Side Chains at the Interface of a Minibinder and a DUF4442 Protein

The target is a DUF4442 domain-containing protein from Vibrionaceae: MDSRVAQANKLLKRFAQEKVKLIDYCEPEIVEISDEHLSLKIPLNDKTKNHLESMYFGALAIGADVAAGLLAMEMAGHSGMDVSLAFKSVQGEFFRRPEADVVFSCYQGSMIREMLDRSCMTGERINEPVSITVTCPDKDGNEPVASFSLTLSLKVASPVAQQQTGS

The starting binder has 74 residues: MKKRKKYPRIRFTIPPEYLFKVAGILSQFQDDWKKVRRGEMSAEELERRIKEELRKHGLDEAVEVSVEYVYVEN

In silico complex, binder last:
């Protein structure tokens, strides 16, 4: 059986190839996934860098989008939930030029799990901000080069329709 | 008298269907962003330039953008 990281990378590759080829073009790789967090890497290479040897802000937006949604998608798939995932908004801040491979980190697995559970229970759409910290470990260590806040919007298919009880 | 270190912060709110298009537009301003950080251009001027580019693409009503200084303690 493949590891959780390996299975998550298969999901990412399939999603990118089938739904959003621009994501696949950036060659993203999940380097860590757990119940609490996910780390995604985008390499600095000829596809993702500008003429100043820095990653395009566009590639950072792609990485943040993927990192913010992927843990929710993976959790929903693992739990067999039928879920609608979208973002209502994207906010971002750029601090430094990313001059090496970039890592996107989400540490809000517990909040995302709670969103799924709450939507499953109520049938309502849940909207919460997800924070993504962006670093260049090989150049800047733990100092952020950017941060993003994405309003993740999800709705689990109605539990009332799934629970047909006689009363 | 030395001033506090400050960074330009580009804040944006983007409908998800425009995320990648707007990200591409914002990438055009990476040099200008660096100029603001070095004090060679104001945050207000950068904001104005970004908003104008968004208008040229018909995105000025859908996308919110601001550029503000964030002061960081040394």
């Amino acid at each position: 059986m493949d590891s959780r990281v390996a299975q998550a990378n298969k999901l990412l590759k399939r999603f990118a190839q089938e739904k959003v080829k621009l994501i696949d073009y950036c060659e993203p790789e999940i380097v860590e996934i757990s119940d609490e967090h996910l780390s995604l890497k985008i390499p600095l290479n000829d596809k993702t860098k500008n003429h100043l040897e820095s990653m395009y802000f566009g590639a950072l937006a792609i990485g943040a989008d993927v990192a913010a949604g992927l843990l929710a998608m993976e959790m929903a798939g693992h739990s067999g939930m039928d879920v609608s995932l979208a973002f209502k908004s994207v906010q971002g801040e750029f601090f430094r030029r990313p001059e090496a491979d970039v890592v996107f980190s989400c540490y809000q697995g517990s909040m995302i799990r709670e969103m799924l559970d709450r939507s499953c229970m109520t049938g309502e759409r849940i909207n919460e901000p997800v924070s993504i910290t962006v670093t260049c470990p090989d150049k800047d260590g733990n100092e952020p080069v950017a941060s993003f806040s994405l309003t993740l919007s999800l709705k689990v298919a109605s539990p009332v329709a799934q629970q047909q009880t006689g009363s | 008298m030395k001033k506090r270190k400050k960074y330009p912060r580009i804040r944006f709110t983007i409908p998800p269907e425009y995320l990648f298009k707007v990200a591409g537009i914002l990438s055009q301003f990476q040099d200008d962003w660096k100029k603001v950080r070095r004090g060679e251009m104001s945050a207000e001027e950068l904001e104005r330039r970004i908003k104008e580019e968004l208008r040229k693409h018909g995105l000025d009503e859908a996308v919110e953008v601001s550029v503000e200084y964030v002061y960081v303690e040394n």

At the site, the binder's first strand runs alongside a target strand spanning Phe87 to Phe94. Its first helix lies across the target's helical residues from Phe57 to Asp65 and reaches loops bearing Tyr56, Phe95, Arg96 and Arg97. All structures and binding effects here are computed, and none has been tested by experiment.

Each trial changes the template, meaning the best binder so far, and is judged against it.

Q: Binder Phe20 rests against target Val20, Leu22, Ile23 and Ile62. Is changing phenylalanine 20 to tryptophan expected to increase affinity?

A: No; little difference is expected, and the template stays. The larger ring keeps only target Leu22 and Ile62, so its extra bulk seems to buy nothing.

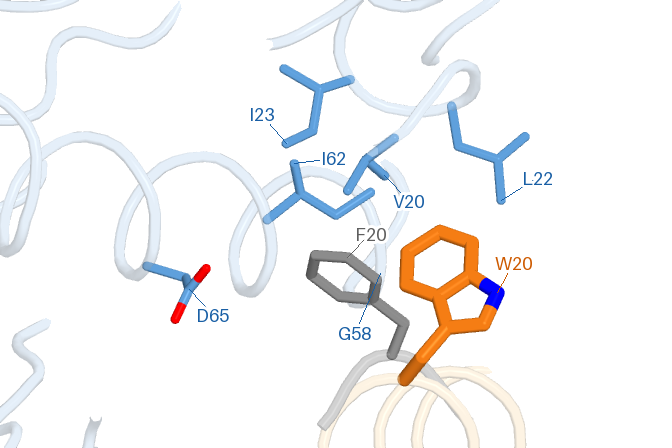
Phenylalanine 20 to tryptophan near target Leu22 and Ile62, with the old side chain gray, the new one orange and target residues blue. Dashes in these pictures mark polar contacts in a single prediction; some don't hold up in repeat predictions, and the text doesn't count them.

Q: On the binder's first strand, Tyr7 grazes target Phe95 and Arg96. How would you characterise the outcome of tyrosine 7 to isoleucine?

A: Predicted binding is essentially unchanged, and the template stays. Isoleucine settles against target Phe95, and binder Trp33 meets target Phe57, but neither contact appears to add much.

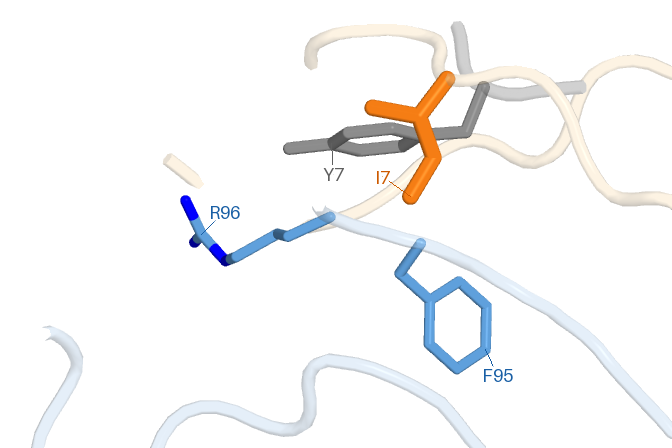
Tyrosine 7 to isoleucine beside target Phe95 and Arg96.

Q: Further along that strand, Phe12 nestles among target Val90, Gln91, Gly92, Phe94 and Phe148. Might changing phenylalanine 12 to tyrosine weaken binding?

A: Yes, poorer binding is expected, and the change is dropped. The variant cannot be placed reliably on the target. One possibility is that this largely nonpolar pocket accommodates an added hydroxyl poorly.

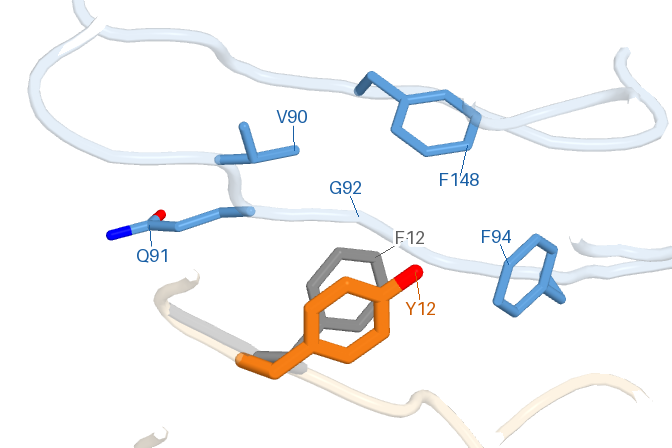
Phenylalanine 12 to tyrosine, laid onto the template's pose, near target Val90, Phe94 and Phe148.

Q: On the binder's helix, Lys34 lies against target Arg97. In your view, does lysine 34 to glutamate make the binder stick better?

A: Yes, predicted binding improves greatly, and this becomes the template. Glutamate forms a salt bridge with target Arg97, while binder Trp33 gains contact with target Phe57. Replacing repulsion between positive charges with attraction probably explains the gain.

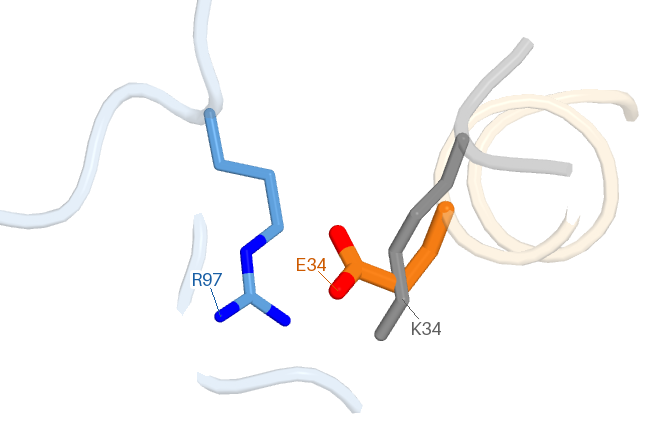
Lysine 34 to glutamate beside target Arg97.

Q: Binder Phe12 occupies its pocket and pairs backbones with target Gly92, while binder Trp33 touches target Phe57 and Phe95 through Arg97. Are phenylalanine 12 to tyrosine and tryptophan 33 to arginine together expected to increase affinity?

A: No; a large decrease is expected, and both are dropped. No dependable bound structure emerges. Tyrosine is already unfavorable alone, and arginine may add repulsion near the target's arginines, but its share is not isolated.

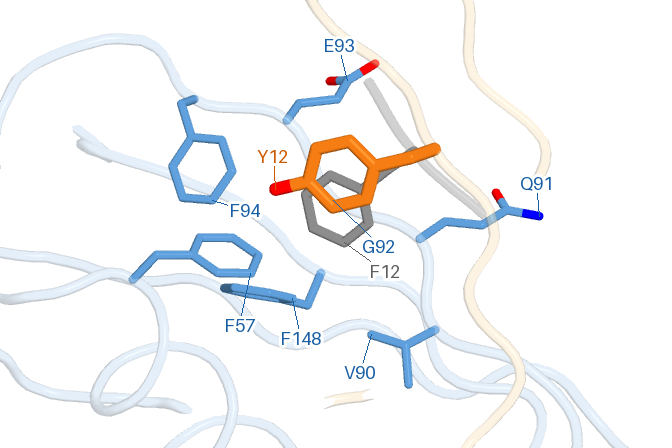
Phenylalanine 12 to tyrosine among target Phe57, Gly92, Phe94 and Phe148.

Q: The binder's helical Gln30 hydrogen-bonds to target Asn50 and the backbone of Met55 and Phe57, and leans on Tyr56 and Phe57. How would you characterise glutamine 30 to asparagine?

A: Predicted binding is impaired, so glutamine stays. Asparagine keeps the backbone bonds and Phe57 contact but loses target Asn50 and Tyr56. Being one carbon shorter, it probably fills the site less well.

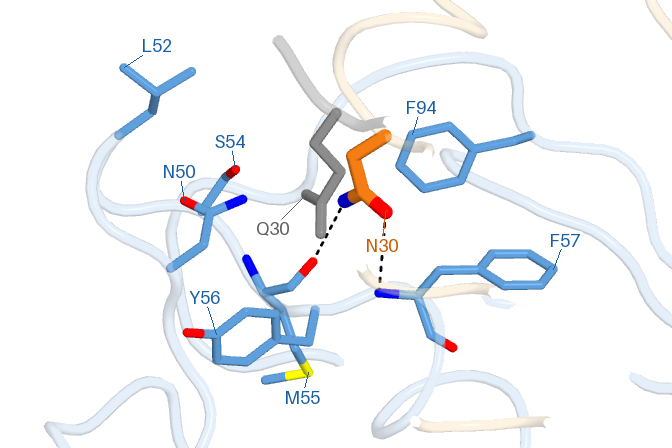
Glutamine 30 to asparagine near target Asn50, Met55, Tyr56 and Phe57.

Q: Binder Glu34 forms a salt bridge with target Arg97. Might changing glutamate 34 to methionine give poorer binding?

A: Yes, poorer binding is expected, and glutamate stays. Methionine still touches target Arg97 but offers no opposite charge, which likely accounts for the loss. Binder Trp33 also parts from target Phe57.

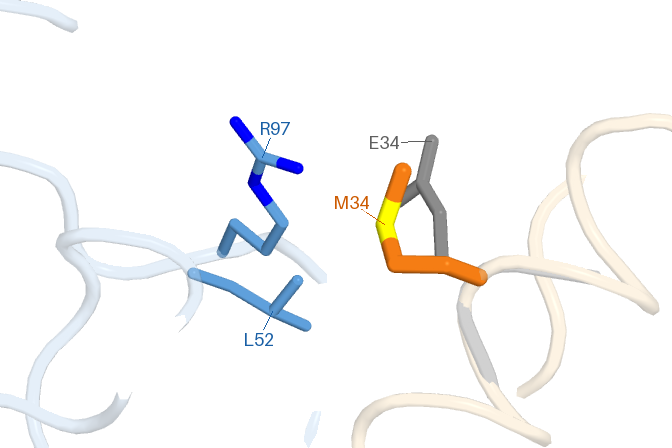
Glutamate 34 to methionine near target Leu52 and Arg97.

Q: Binder Ile10 touches target Phe94 and pairs backbones with it, while Leu19 on the binder's helix meets target Asp65 and Val90. Would you say isoleucine 10 to arginine with leucine 19 to tyrosine improves the grip?

A: No, predicted binding is far worse, and neither is kept. The modelled complex is too uncertain to show why. Crowding by tyrosine or a charge in nonpolar surroundings could each contribute.

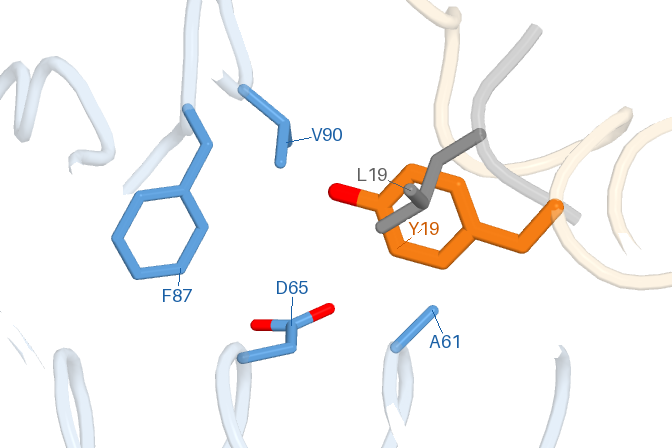
Leucine 19 to tyrosine near target Ala61, Asp65, Phe87 and Val90.

Q: Binder Gln30 reaches target Asn50 and Met55 through Phe57. Is glutamine 30 to glycine expected to raise affinity?

A: No; a decrease is expected, and the template stays. Glycine only brushes target Phe57. The missing side chain's hydrogen bonds and packing are the likely cost, and glycine may also loosen the helix.

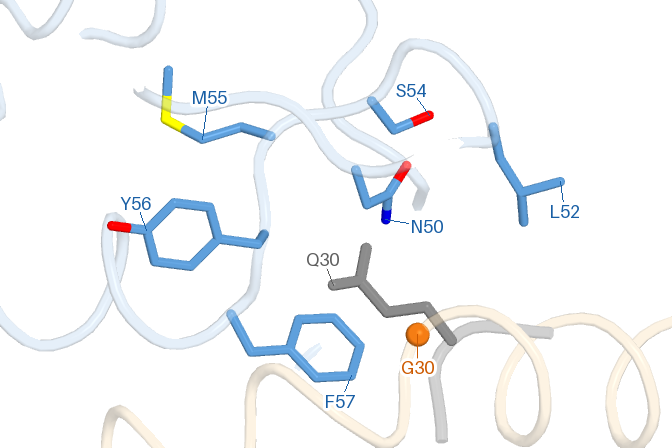
Glutamine 30 to glycine near target Asn50, Tyr56 and Phe57.

Q: In the present template, binder Phe20 touches target Ile62. How would you characterise phenylalanine 20 to tyrosine?

A: Predicted binding improves, and this becomes the template. Tyrosine contacts target Leu22, Ile62 and Asp65, and hydrogen-bonds to Asp65. Binder Pro16 and Leu19 gain contacts, while binder Ala23 and Gln30 lose some. The benefit could come from this resettling as much as from the new bond.

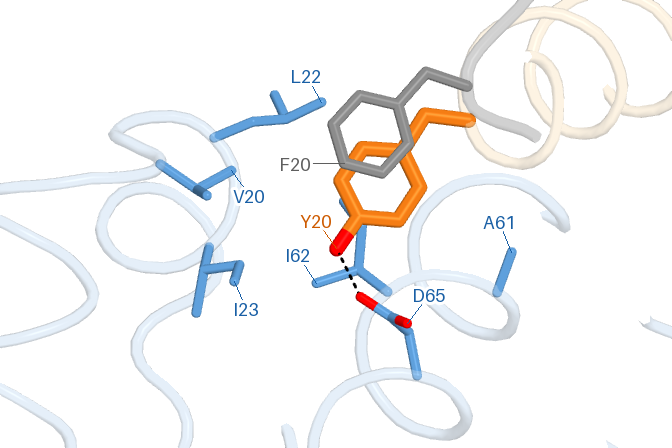
Phenylalanine 20 to tyrosine near target Leu22, Ile62 and Asp65.

Q: The binder's helical Ser27 touches target Tyr56 and hydrogen-bonds to the backbone of Phe57 and Gly58. Glu68, on the binder's second strand, has no lasting target contact. Might serine 27 to glutamate with glutamate 68 to isoleucine bind more poorly?

A: No; it is predicted to bind better, and both changes enter the template. Glu27 keeps target Tyr56 and the Phe57 backbone bond and reaches Asn50 with a hydrogen bond, while Ile68 skims target Glu93. Elsewhere, binder Phe12 and Ala23 gain target Phe57, and binder Arg9 loses its salt bridge. Glutamate's longer reach may help, but neither change is tested alone.

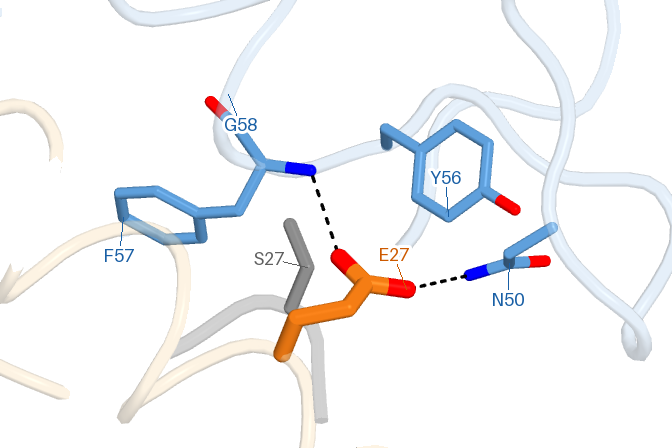
Serine 27 to glutamate near target Asn50, Tyr56, Phe57 and Gly58.

Q: Binder Ile10 meets target Phe94 through both packing and a backbone hydrogen bond. Do you think isoleucine 10 to methionine makes the binder stick better?

A: No, predicted binding stays roughly where it was, and isoleucine remains. Methionine loses the packing but keeps the bond, suggesting that strand pairing matters more here.

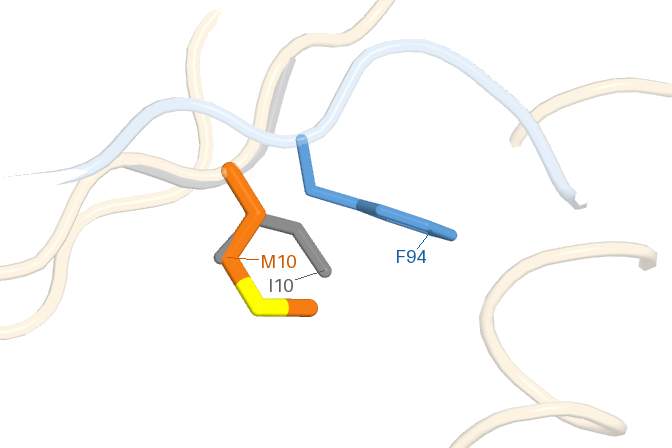
Isoleucine 10 to methionine beside target Phe94.

Q: On the binder's helix, Arg37 hydrogen-bonds to the backbone of target Phe95 and sits near the like-charged Arg96. Is arginine 37 to tryptophan expected to increase affinity?

A: No; no real difference is expected, and the template stays. Tryptophan lies against target Arg96, and binder Arg9 regains its salt bridge with target Glu93. These gains and the relief of repulsion may be offset by the lost hydrogen bond.

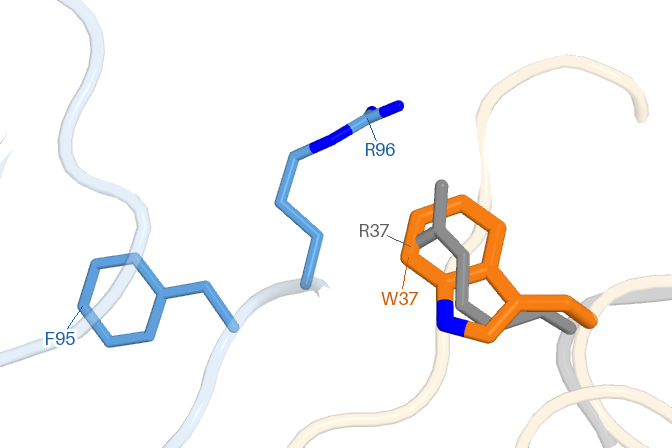
Arginine 37 to tryptophan beside target Phe95 and Arg96.

Q: Arg11 on the binder's strand forms a salt bridge with target Glu93, and Leu26 on its helix rests on target Phe57. How would you characterise arginine 11 to glutamate with leucine 26 to glutamate?

A: Predicted binding is severely impaired, and both are dropped. Without a trustworthy bound structure, we can only infer that one glutamate repels target Glu93 and the other spoils a nonpolar contact. Either could dominate.

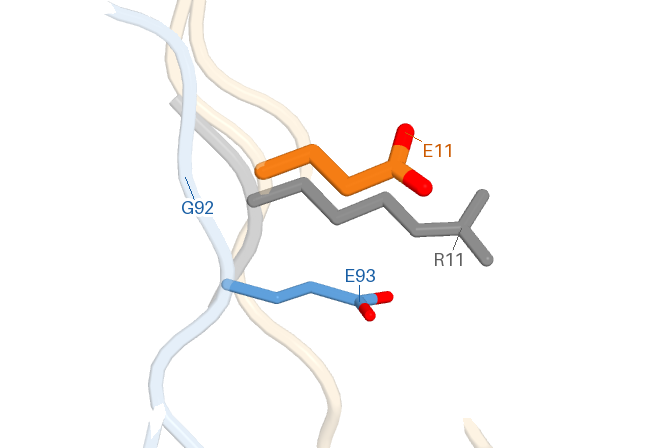
Arginine 11 to glutamate, laid onto the template's pose, near target Gly92 and Glu93.

Q: Binder Tyr20 now touches target Ala61 and Ile62 and hydrogen-bonds to Asp65. Might tyrosine 20 to leucine weaken binding?

A: No; predicted binding is similar, though tyrosine stays. Leucine keeps only target Ile62, so neither the ring nor its hydrogen bond seems essential in this template. The contacts do not explain why tyrosine beats phenylalanine yet ties with leucine.

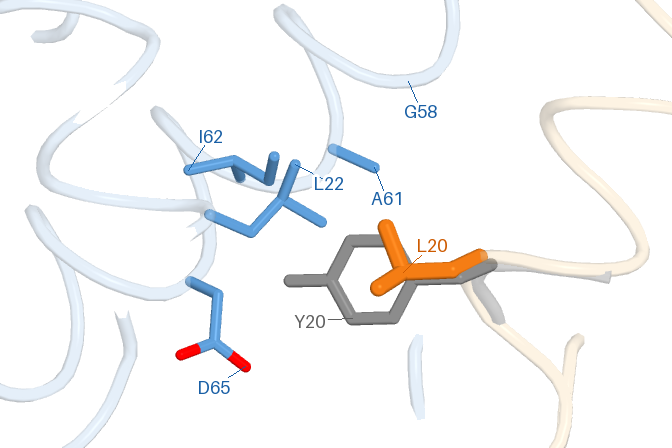
Tyrosine 20 to leucine near target Ala61, Ile62 and Asp65.

Q: Binder Trp33 lies on target Phe94 and Phe95, and binder Glu34 pairs with target Arg97. In your view, does tryptophan 33 to valine with glutamate 34 to tyrosine improve binding?

A: No, predicted binding worsens, and neither is kept. Valine retains only target Phe94. Tyrosine touches target Arg96 and Arg97 and bonds to the latter's backbone, while binder Asp31 leaves target His51 for a salt bridge with Arg97. Reduced packing, the loss of glutamate's charge, or both may be responsible.

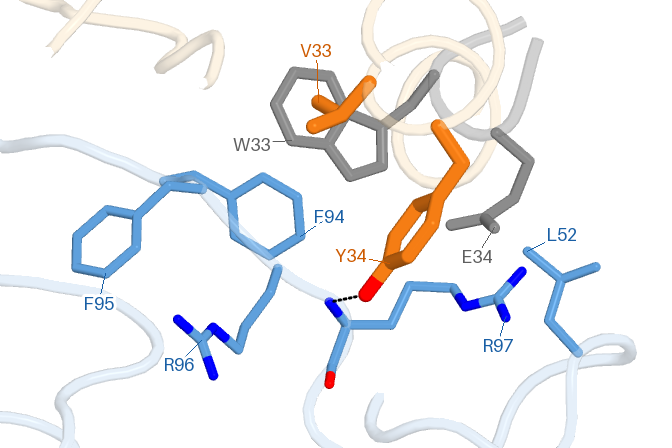
Tryptophan 33 to valine and glutamate 34 to tyrosine near target Phe94 through Arg97.

The best design overall carries lysine 34 to glutamate, phenylalanine 20 to tyrosine, serine 27 to glutamate and glutamate 68 to isoleucine. Its interface is modelled with confidence, and it is predicted to bind far better than the starting binder.

Its sequence is: MKKRKKYPRIRFTIPPEYLYKVAGILEQFQDDWEKVRRGEMSAEELERRIKEELRKHGLDEAVEVSVIYVYVEN

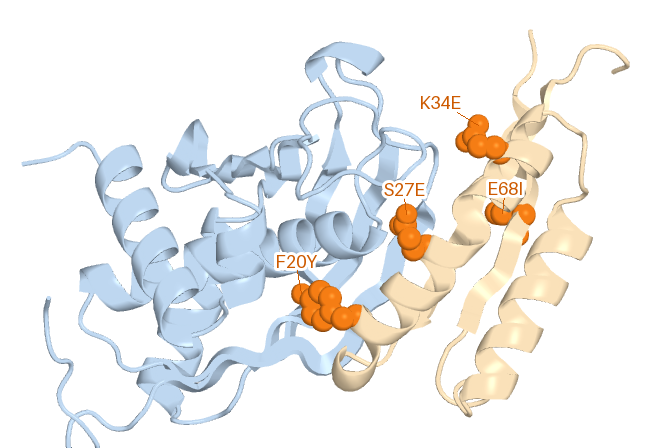
The whole final complex, with the target pale blue, the binder pale orange and side chains that differ from the start as orange spheres.

What, then, does this target want? The predictions favor a binder strand whose positions 10, 12 and 14 pair with the backbone of target Phe94, Gly92 and Val90. That strand carries phenylalanine at 12 for the nonpolar pocket and arginine at 11 opposite target Glu93.

On the binder's helix, the clearest preference is a negative charge at 34, facing target Arg97. Glutamine beats shorter residues at 30, although its contacts fade in the final model, and tyrosine or leucine serves at 20. Glutamate at 27 and isoleucine at 68 are favored as a pair. Leucines at 19 and 26 and tryptophan at 33 supply nonpolar packing, though they, like Arg11, are tested only in combination.

The predictions argue against tyrosine at binder position 12, shortening at 30, and a positive or neutral residue at 34. More tentatively, they discourage charges at the nonpolar contacts, extra bulk at 19, and an acidic side chain facing target Glu93.